The starting design is a 112-residue nanobody modelled against a corrinoid adenosyltransferase from the Microgenomates group. It rests on a mostly helical patch and an adjoining loop, with CDR2 supplying most of the contact.

Target sequence: MSIYTRTGDNGTTSLFGGKRVLKSDLLVETYGIIDELSSFLGLLIFYIKNKSDKKDVTAIQKDLYLIMGNLAGARTNLNPLDKRIAQFEKEIDLLENQLPPLSQFVLPQGSIVSIYAHICRTICRRAERNFVRYYNSQKSKQKNFKSILSYFNRLSDYLYIKARQYNKNKKEEMRV

Starting nanobody: EVQLVESGGGLVQAGGSLRLSCVASGITLSGEALAWYRQPPGNERDWVATIMLRFTFPADSVKGRFTVSRDNAKNTLYLQMNSLEPEDTATYYCWDRSHDIWGQGTLVTVSS

Predicted starting complex, target first:
């Protein structure tokens, strides 16, 4: 598959996985996936009934805005990410104590709010993978890489456990 | 050849406004991460504001006072500067992050 479109003349090109990839394309791809995640989080918020959860997901959208700025070269303050990661971990631990333990895989089905939480989770994982691709394409590693990577990783775990919570009735969880 | 040329700098009194322009030739600016930086006299170049796609990111020091925008038809990046303060005195540069290209700069002097 060619990564060249109809332009042909654009700047620096680098190879990735046996094909040529423009470094600005990796940045634009990662940026676009984060924008997509934020948009689907907005849809998730629409279906969330709990006001506290709405506020928490809105805070995630604000975190994603700061990450997007950082990727675009803005000097956004990413210090809140570590605090948010700790908040995710606390909520995950709390919910794991309240939900039945899993010994089998759970299919992403159930209430509409749970389904959208799973969709956001999968988009979050795609954002993480593309962020790693972009980061690895850089000659000079940025200080914020570890915080951003941990943020995406923990956010996907958080969305998973919330999707389980939103399926409070065990009948809604399909096990394999 | 790709070039970025800034204009619109000058002398202005505190509280005043200026609009800077950065015209590109040899590339299309749409879709790029574009930024304004400034270099105060005797200091290092400092980030002012960034635009990428529909998102803008102002530095805290200029938030609410400066607005970055672009006009794709004119292939031009803008910086609208309102409520100018003497601390805003600097040479202002536009930067295309994707191509790592800087303009020559335009001087803004804000008098008290």
């Amino acid at each position: 598959m060619s990564i060249y479109t109809r332009t042909g003349d654009n700047g620096t090109t680098s190879l990735f996985g046996g094909k040529r990839v423009l470094k600005s394309d990796l940045l634009v791809e990662t940026y676009g996936i984060i924008d997509e995640l934020s948009s689907f989080l907005g849809l998730l918020i629409f279906y969330i009934k709990n006001k506290s959860d709405k506020k928490d997901v809105t805070a995630i959208q604000k975190d994603l805005y700061l990450i997007m700025g950082n990727l675009a070269g803005a000097r956004t303050n990413l210090n809140p990410l570590d605090k948010r990661i700790a908040q995710f971990e606390k909520e995950i631990d709390l919910l794991e104590n309240q939900l039945p333990p899993l010994s089998q895989f759970v299919l992403p089905q159930g209430s509409i709010v749970s389904i959208y939480a799973h969709i956001c989770r999968t988009i979050c994982r795609r954002a993480e993978r593309n962020f790693v691709r972009y980061y690895n394409s850089q000659k000079s590693k940025q200080k914020n890489f570890k915080s951003i990577l941990s943020y995406f990783n923990r956010l996907s775990d958080y969305l998973y456990i919330k999707a389980r919570q939103y399926n409070k009735n065990k009948k809604e969880e399909m096990r394999v | 050849e790709v070039q970025l040329v800034e204009s619109g700098g000058g002398l202005v009194q505190a509280g005043g406004s200026l609009r800077l322009s950065c015209v590109a030739s040899g590339i299309t600016l749409s879709g790029e991460a574009l930024a304004w930086y400034r270099q105060p006299p005797g200091n290092e170049r400092d980030w002012v504001a960034t635009i990428m796609l529909r998102f803008t990111f102002p530095a805290d020091s200029v938030k609410g006072r400066f607005t970055v925008s672009r006009d794709n038809a004119k292939n031009t990046l803008y910086l609208q500067m309102n409520s100018l303060e003497p601390e805003d005195t600097a040479t202002y540069y536009c930067w295309d992050r994707s191509h790592d290209i800087w303009g020559q700069g335009t001087l803004v002097t804000v008098s008290s």

Residues are numbered sequentially along each chain, not by an antibody scheme. Nothing here is measured in a lab: the structures are computed, and each effect is judged from the predicted interface.

In the binder's CDR2, F55 lies against target Y31, D35, Y65 and M68, while F57 covers target Y65, M68, G69 and A74. Binder M52 meets target L27, V28, Y31 and A72, with L53 beside the same tyrosine. Binder R54 forms a salt bridge with target D35, and the backbone of T56 hydrogen-bonds to target Y65.

Around the target's loop, binder A33 and T50 touch target A72, framework W47 leans on target A74 and R75, and framework D46 pairs with that arginine. From CDR3, R97 rests on target A72 and G73 and hydrogen-bonds to target Y134 and the L71 backbone.

What does T50I/R54L/F55S/F57S do to this interface? Predicted binding is greatly reduced, and the binder can no longer be placed reliably. The serines remove both rings from target Y65 and M68, and leucine cannot replace the salt bridge to target D35. Any of these losses could contribute.

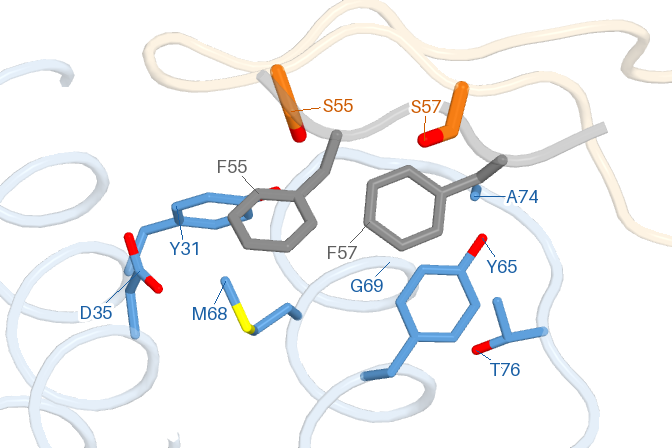
F57S and F55S laid onto the earlier pose, with old side chains gray, new ones orange, and target residues including Y31, Y65 and M68 blue. Here and below, any dashes link polar atoms that lie close in one sampled model; only those that persist from model to model count as bonds in the text.

How does F55V/F57V/P58S/S98A fare? The modelled interface deteriorates sharply, leaving no dependable pose. Valine is hydrophobic, but it is short and branched, and probably cannot span the surface that F57 covers. Binder P58 and S98 only graze the target, though replacing proline may also loosen CDR2.

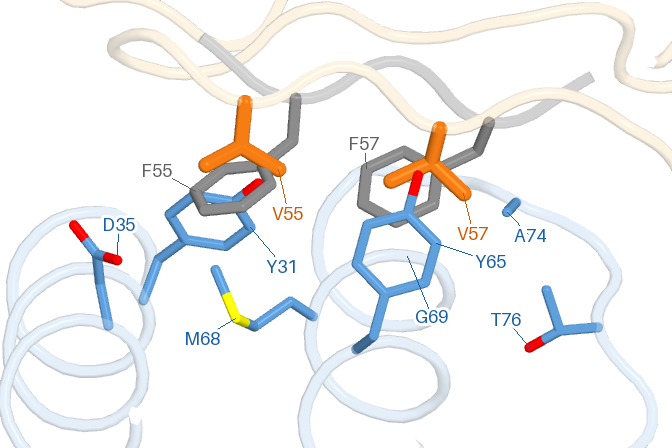
F57V and F55V beside target Y31, Y65, M68 and A74.

What about F57W/R97K? Predicted affinity increases, and this design becomes the template, the base for further changes. W57 keeps the phenylalanine's partners, adds target Y31, A72 and T76, and hydrogen-bonds to the backbone of target Y65. The small target residues G69, A72 and A74 plausibly leave room for the broad indole, whose NH offers a donor that phenylalanine lacks. K97 keeps the arginine's contacts except the bond to target L71. Tryptophan looks the likelier source of the gain, but it is not tested alone.

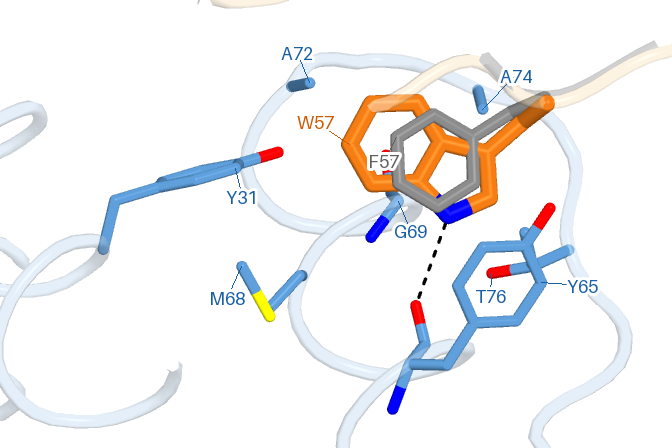
F57W among target Y65, M68, G69, A72, A74 and T76.

How does the template respond to T50Y/F55I/T56I/K97R? Predicted binding is reduced. I55 only brushes target Y31 and M68, and binder positions 56 and 57 both lose their hydrogen bonds to target Y65. R97 bonds to the backbone of target A72 instead of Y134. New contacts, including a bond from W57 to target Y31, apparently do not compensate.

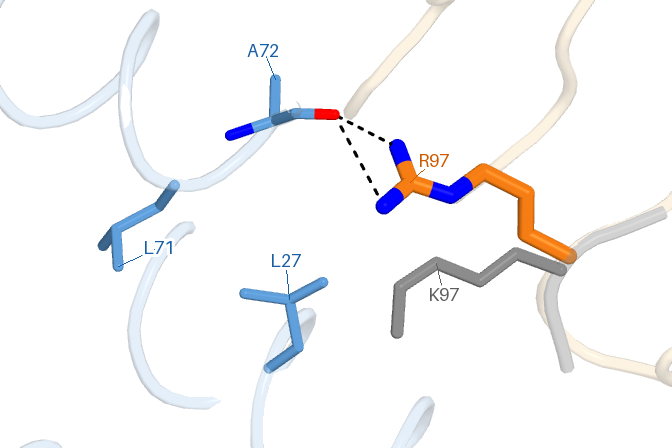
K97R near target L27, L71 and A72, with the old binder laid onto the new pose.

What follows from L53Y/T56I/P58F/K97G? Predicted affinity decreases steeply. Y53 settles against target Y31, and I56 keeps the backbone bond to target Y65. Glycine, however, gives up all of the lysine's contacts with target A72, G73 and Y134, and W57 slips off target Y31 and A72. Losing the CDR3 foothold may be part of the cost.

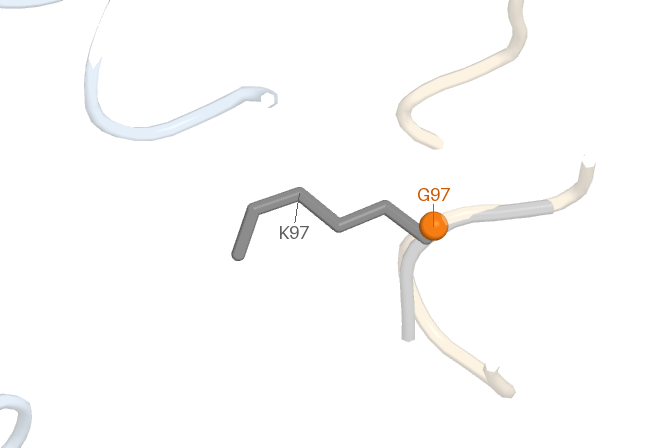
K97G, with the old binder laid onto the new pose and no target residue near enough to draw.

And A33M/F55S/W57R/P58W? This set is predicted to be strongly deleterious, and no trustworthy pose emerges. Arginine puts a flexible, charged chain where the indole covers a largely nonpolar surface, while methionine may crowd the spot where binder A33 meets target A72.

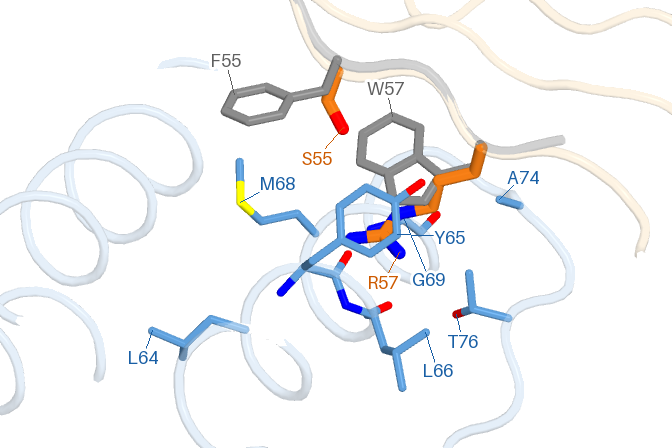
W57R and F55S laid onto the earlier pose, near target Y65, M68, G69 and A74.

Where does L53F/R54K/F55D/K97N lead? Predicted binding is essentially unchanged, so the template stays. K54 loses the salt bridge to target D35, and N97 trades the lysine's contacts for a bond to the backbone of target A72. Meanwhile F53 sits more fully on target V28 and Y31, and D55 hydrogen-bonds to that tyrosine while touching target Y65. Gains and losses may cancel, and position 55 seems able to do without a ring.

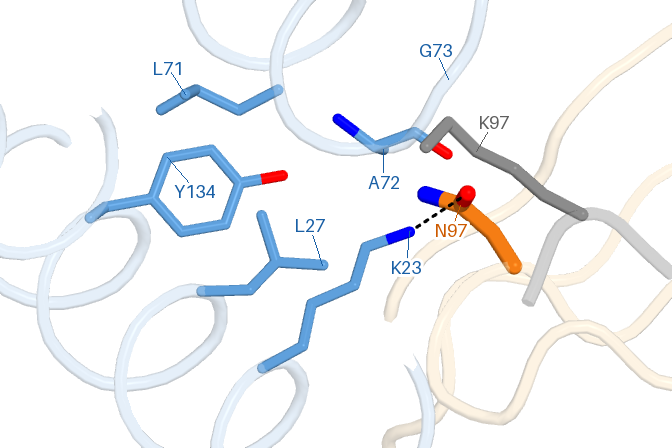
K97N with target L71, A72, G73 and Y134.

What is the effect of G31N/M52L/F55I? The modelled interface improves, and all three changes enter the template. L52 holds target L27, Y31 and A72 but releases V28. I55 touches target Y31, Y65 and M68, leaving the acidic D35, and binder N31 skims target S24 and V28. Leucine may fit its nonpolar site with less flexibility than methionine, but the contacts give no clear explanation, and W57 even loses touch with target Y31.

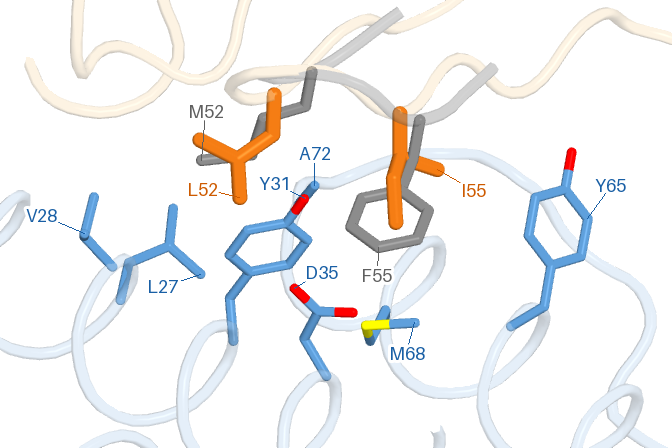
M52L and F55I against target L27, V28, Y31, Y65 and M68.

Does E32L/I55Q make a difference? It is predicted to be neutral and is not carried forward. L32 makes no lasting contact where glutamate only grazed target S24. Q55 keeps target Y31 and Y65 but not M68, and W57 regains target Y31. Again, position 55 accommodates a polar side chain.

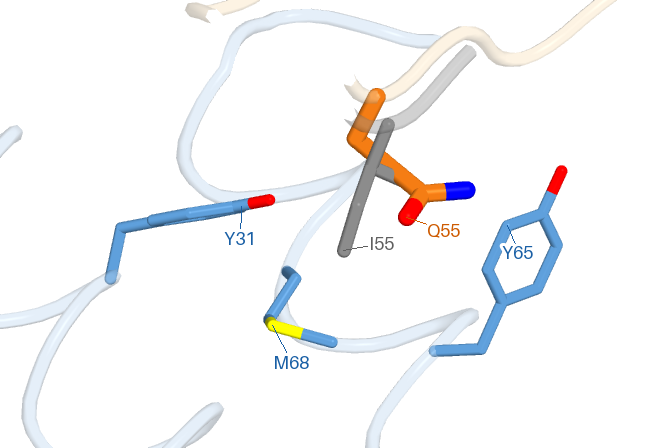
I55Q beside target Y31, Y65 and M68.

What happens with A33Y/T50Y? The pair is expected to reduce affinity severely, and the binder finds no convincing placement. Both original residues are small and sit directly against target A72, with T50 also touching target A74. Two tyrosines probably do not fit where the chains approach so closely.

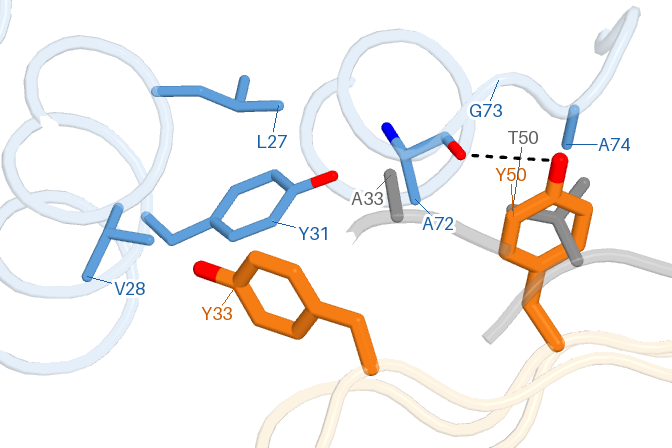
T50Y and A33Y near target Y31, A72, G73 and A74.

How about T50E/W57R? Predicted binding is again greatly reduced, with no reliable pose to inspect. Both changes bring charge to the surface around target A72 and A74, where shedding water is likely to be costly. The tryptophan's broad packing face also disappears.

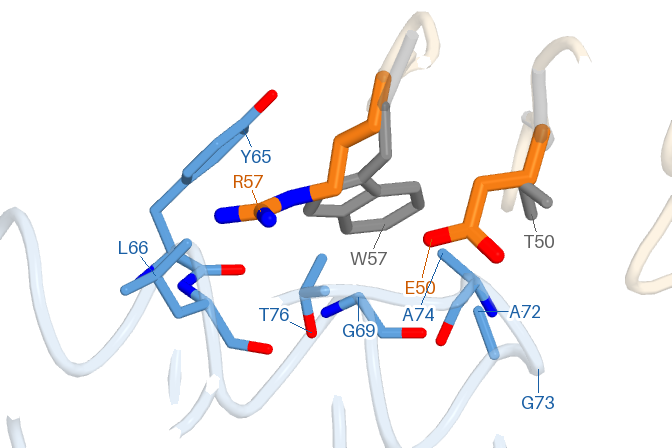
W57R and T50E laid onto the earlier pose, by target Y65, G69, A72 and A74.

What comes of N31P/T50I/L52F/P58G? The modelled interface deteriorates markedly. I50 adds target G73, and F52 exchanges target L27 for V28. The binder shifts, pulling W57 off target A74 and T76 and K97 off target G73, although binder D46 gains a salt bridge to target R75. Extra bulk at 50 and 52, or a looser backbone at 58, could drive the movement.

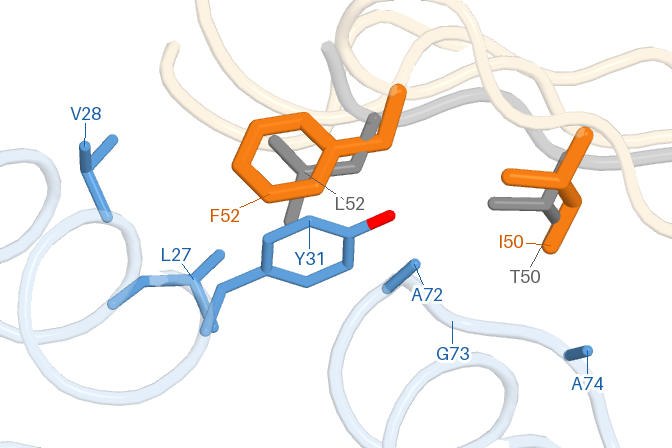
L52F and T50I with target L27, V28, Y31, A72 and A74.

How does L52V/I55L/P58V compare with the template? Predicted affinity decreases substantially. The shorter V52 keeps only target Y31, losing L27 and A72, and L55 lets go of that tyrosine. The binder repositions, and W57 loses target A72. Although the swaps at 52 and 55 look conservative, position 52 may need more reach than valine has.

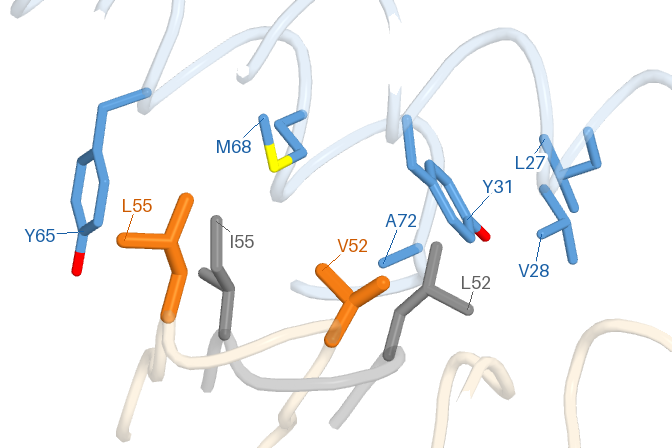
L52V and I55L among target L27, Y31, Y65, M68 and A72.

What does N31R/L52D/R54Y do? It is predicted to be highly deleterious, and the pose becomes uncertain. In the template, binder N31 and R54 touch the target only lightly, whereas L52 nestles among target L27, Y31 and A72. A carboxylate in that nonpolar site is the most plausible cause.

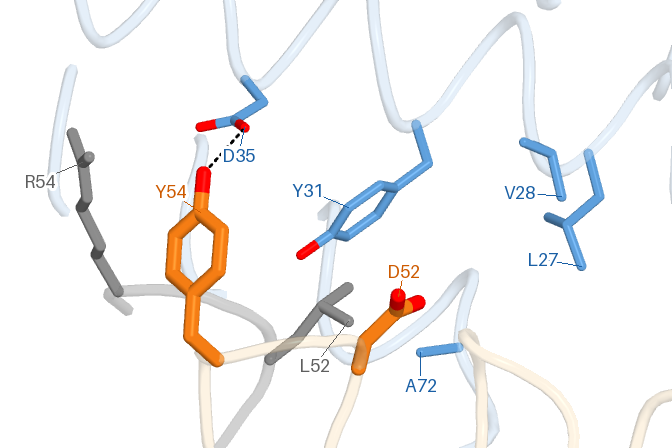
L52D and R54Y near target L27, Y31, D35 and A72.

And T50F/I55Y/K97Y? Predicted binding is sharply reduced. Yet F50 adds target G73, Y55 adds a hydrogen bond to target D35, and Y97 keeps target A72 and G73. These contacts do not explain the result, which shows that touching more of the target need not improve a prediction.

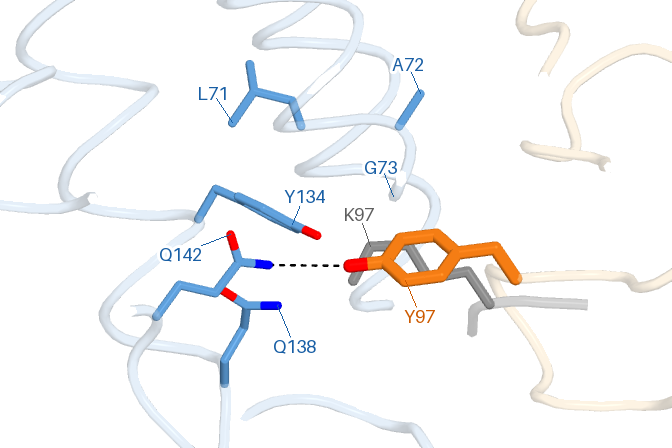
K97Y beside target A72, G73, Y134 and Q138.

What is the outcome of E32Y/L53P? The modelled interface deteriorates greatly. Locally little differs, as Y32 still grazes target S24 and P53 still meets target Y31. But the binder moves: L52 loses target L27, I55 loses target Y31, and W57 loses target A72. Proline's restricted backbone may reshape CDR2 and displace its neighbours.

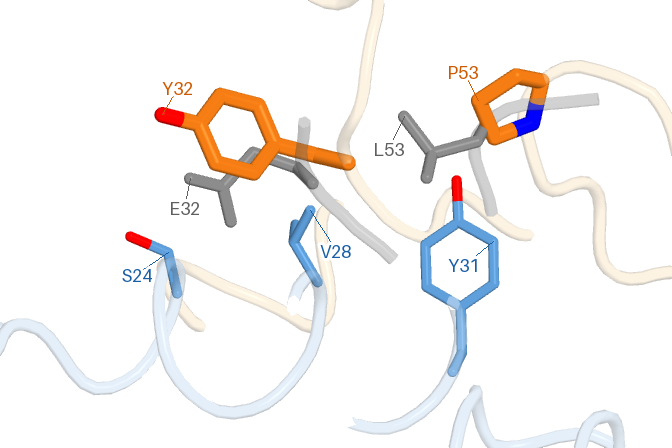
L53P and E32Y with target S24, V28 and Y31.

How does N31D/I55M/K97A turn out? It is expected to reduce affinity. Binder D31 has no stable contact, M55 keeps target Y65 and M68 but loses Y31, and A97 only just reaches target L27 and A72. Thinner contact with both the helical patch and the loop could account for the decline.

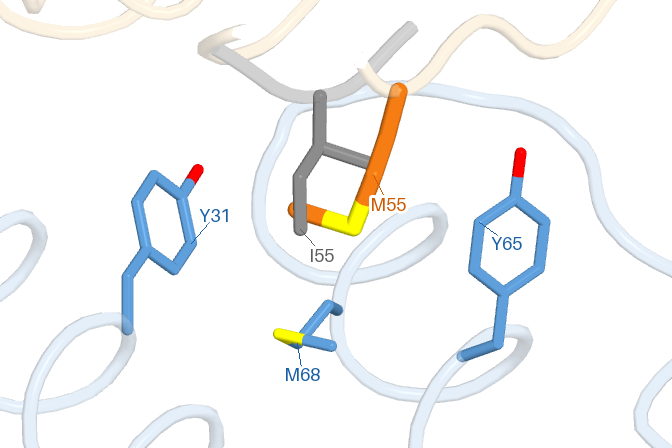
I55M next to target Y31, Y65 and M68.

What does L29I/S30G/I55S/S98A bring? Predicted binding is improved, and the design becomes the template. S55 gives up target Y65 and M68 but stays against target Y31 and hydrogen-bonds to it. Binder positions 29, 30 and 98 have no persistent contact before or after, yet binder N31 now sits more firmly on target V28. The gain could come from the new bond or from an adjusted CDR1. Both earlier designs with S55 also lack an aromatic residue at 57, which may explain their different fate.

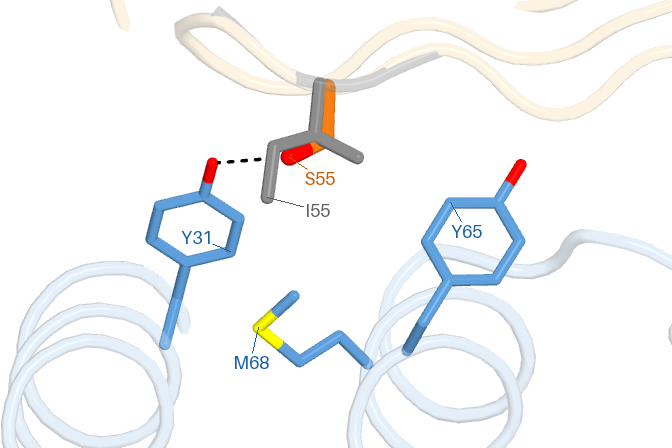
I55S alongside target Y31, Y65 and M68.

This design is the best overall, with a confidently modelled interface and predicted binding far above that of the start. Relative to the starting nanobody, it carries L29I/S30G/G31N/M52L/F55S/F57W/R97K/S98A.

Final nanobody: EVQLVESGGGLVQAGGSLRLSCVASGITIGNEALAWYRQPPGNERDWVATILLRSTWPADSVKGRFTVSRDNAKNTLYLQMNSLEPEDTATYYCWDKAHDIWGQGTLVTVSS

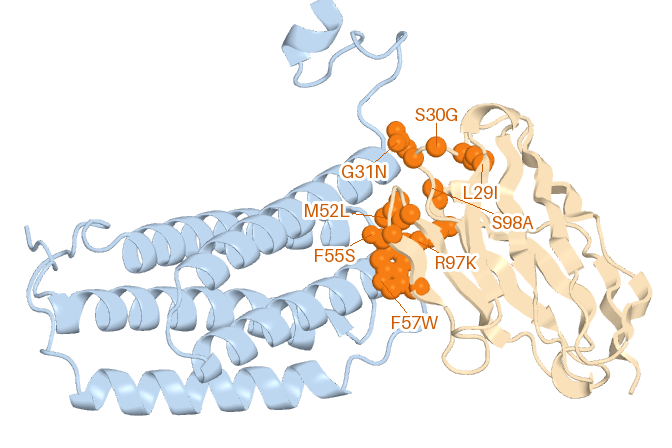
The whole final complex, with the target pale blue, the binder pale orange, and side chains that differ from the start as orange spheres.

Since every design combines changes, the preferences of single positions are inferences. The predictions favor a broad aromatic at binder position 57, with tryptophan covering the target from Y65 to T76 and bonding to its backbone. They favor a medium-sized hydrophobic residue such as leucine at 52, against target L27, Y31 and A72, supported by a nonpolar residue at 53. Near the target's loop, they favor small residues at binder 33 and 50, framework W47 on target A74 and R75, and a long hydrogen-bond donor at 97, where lysine ends up reaching target Y134 and Q138.

Binder position 55 is more permissive: isoleucine or a polar residue can serve, and the designs that hold or improve all keep it against target Y31. The salt bridge from binder R54 to target D35 is present in the best design but appears dispensable. The predictions disfavor designs with bulk at binder 33 or 50, charge at 50, 52 or 57, a small residue at 57, glycine or alanine at 97, proline at 53, or a replacement for P58.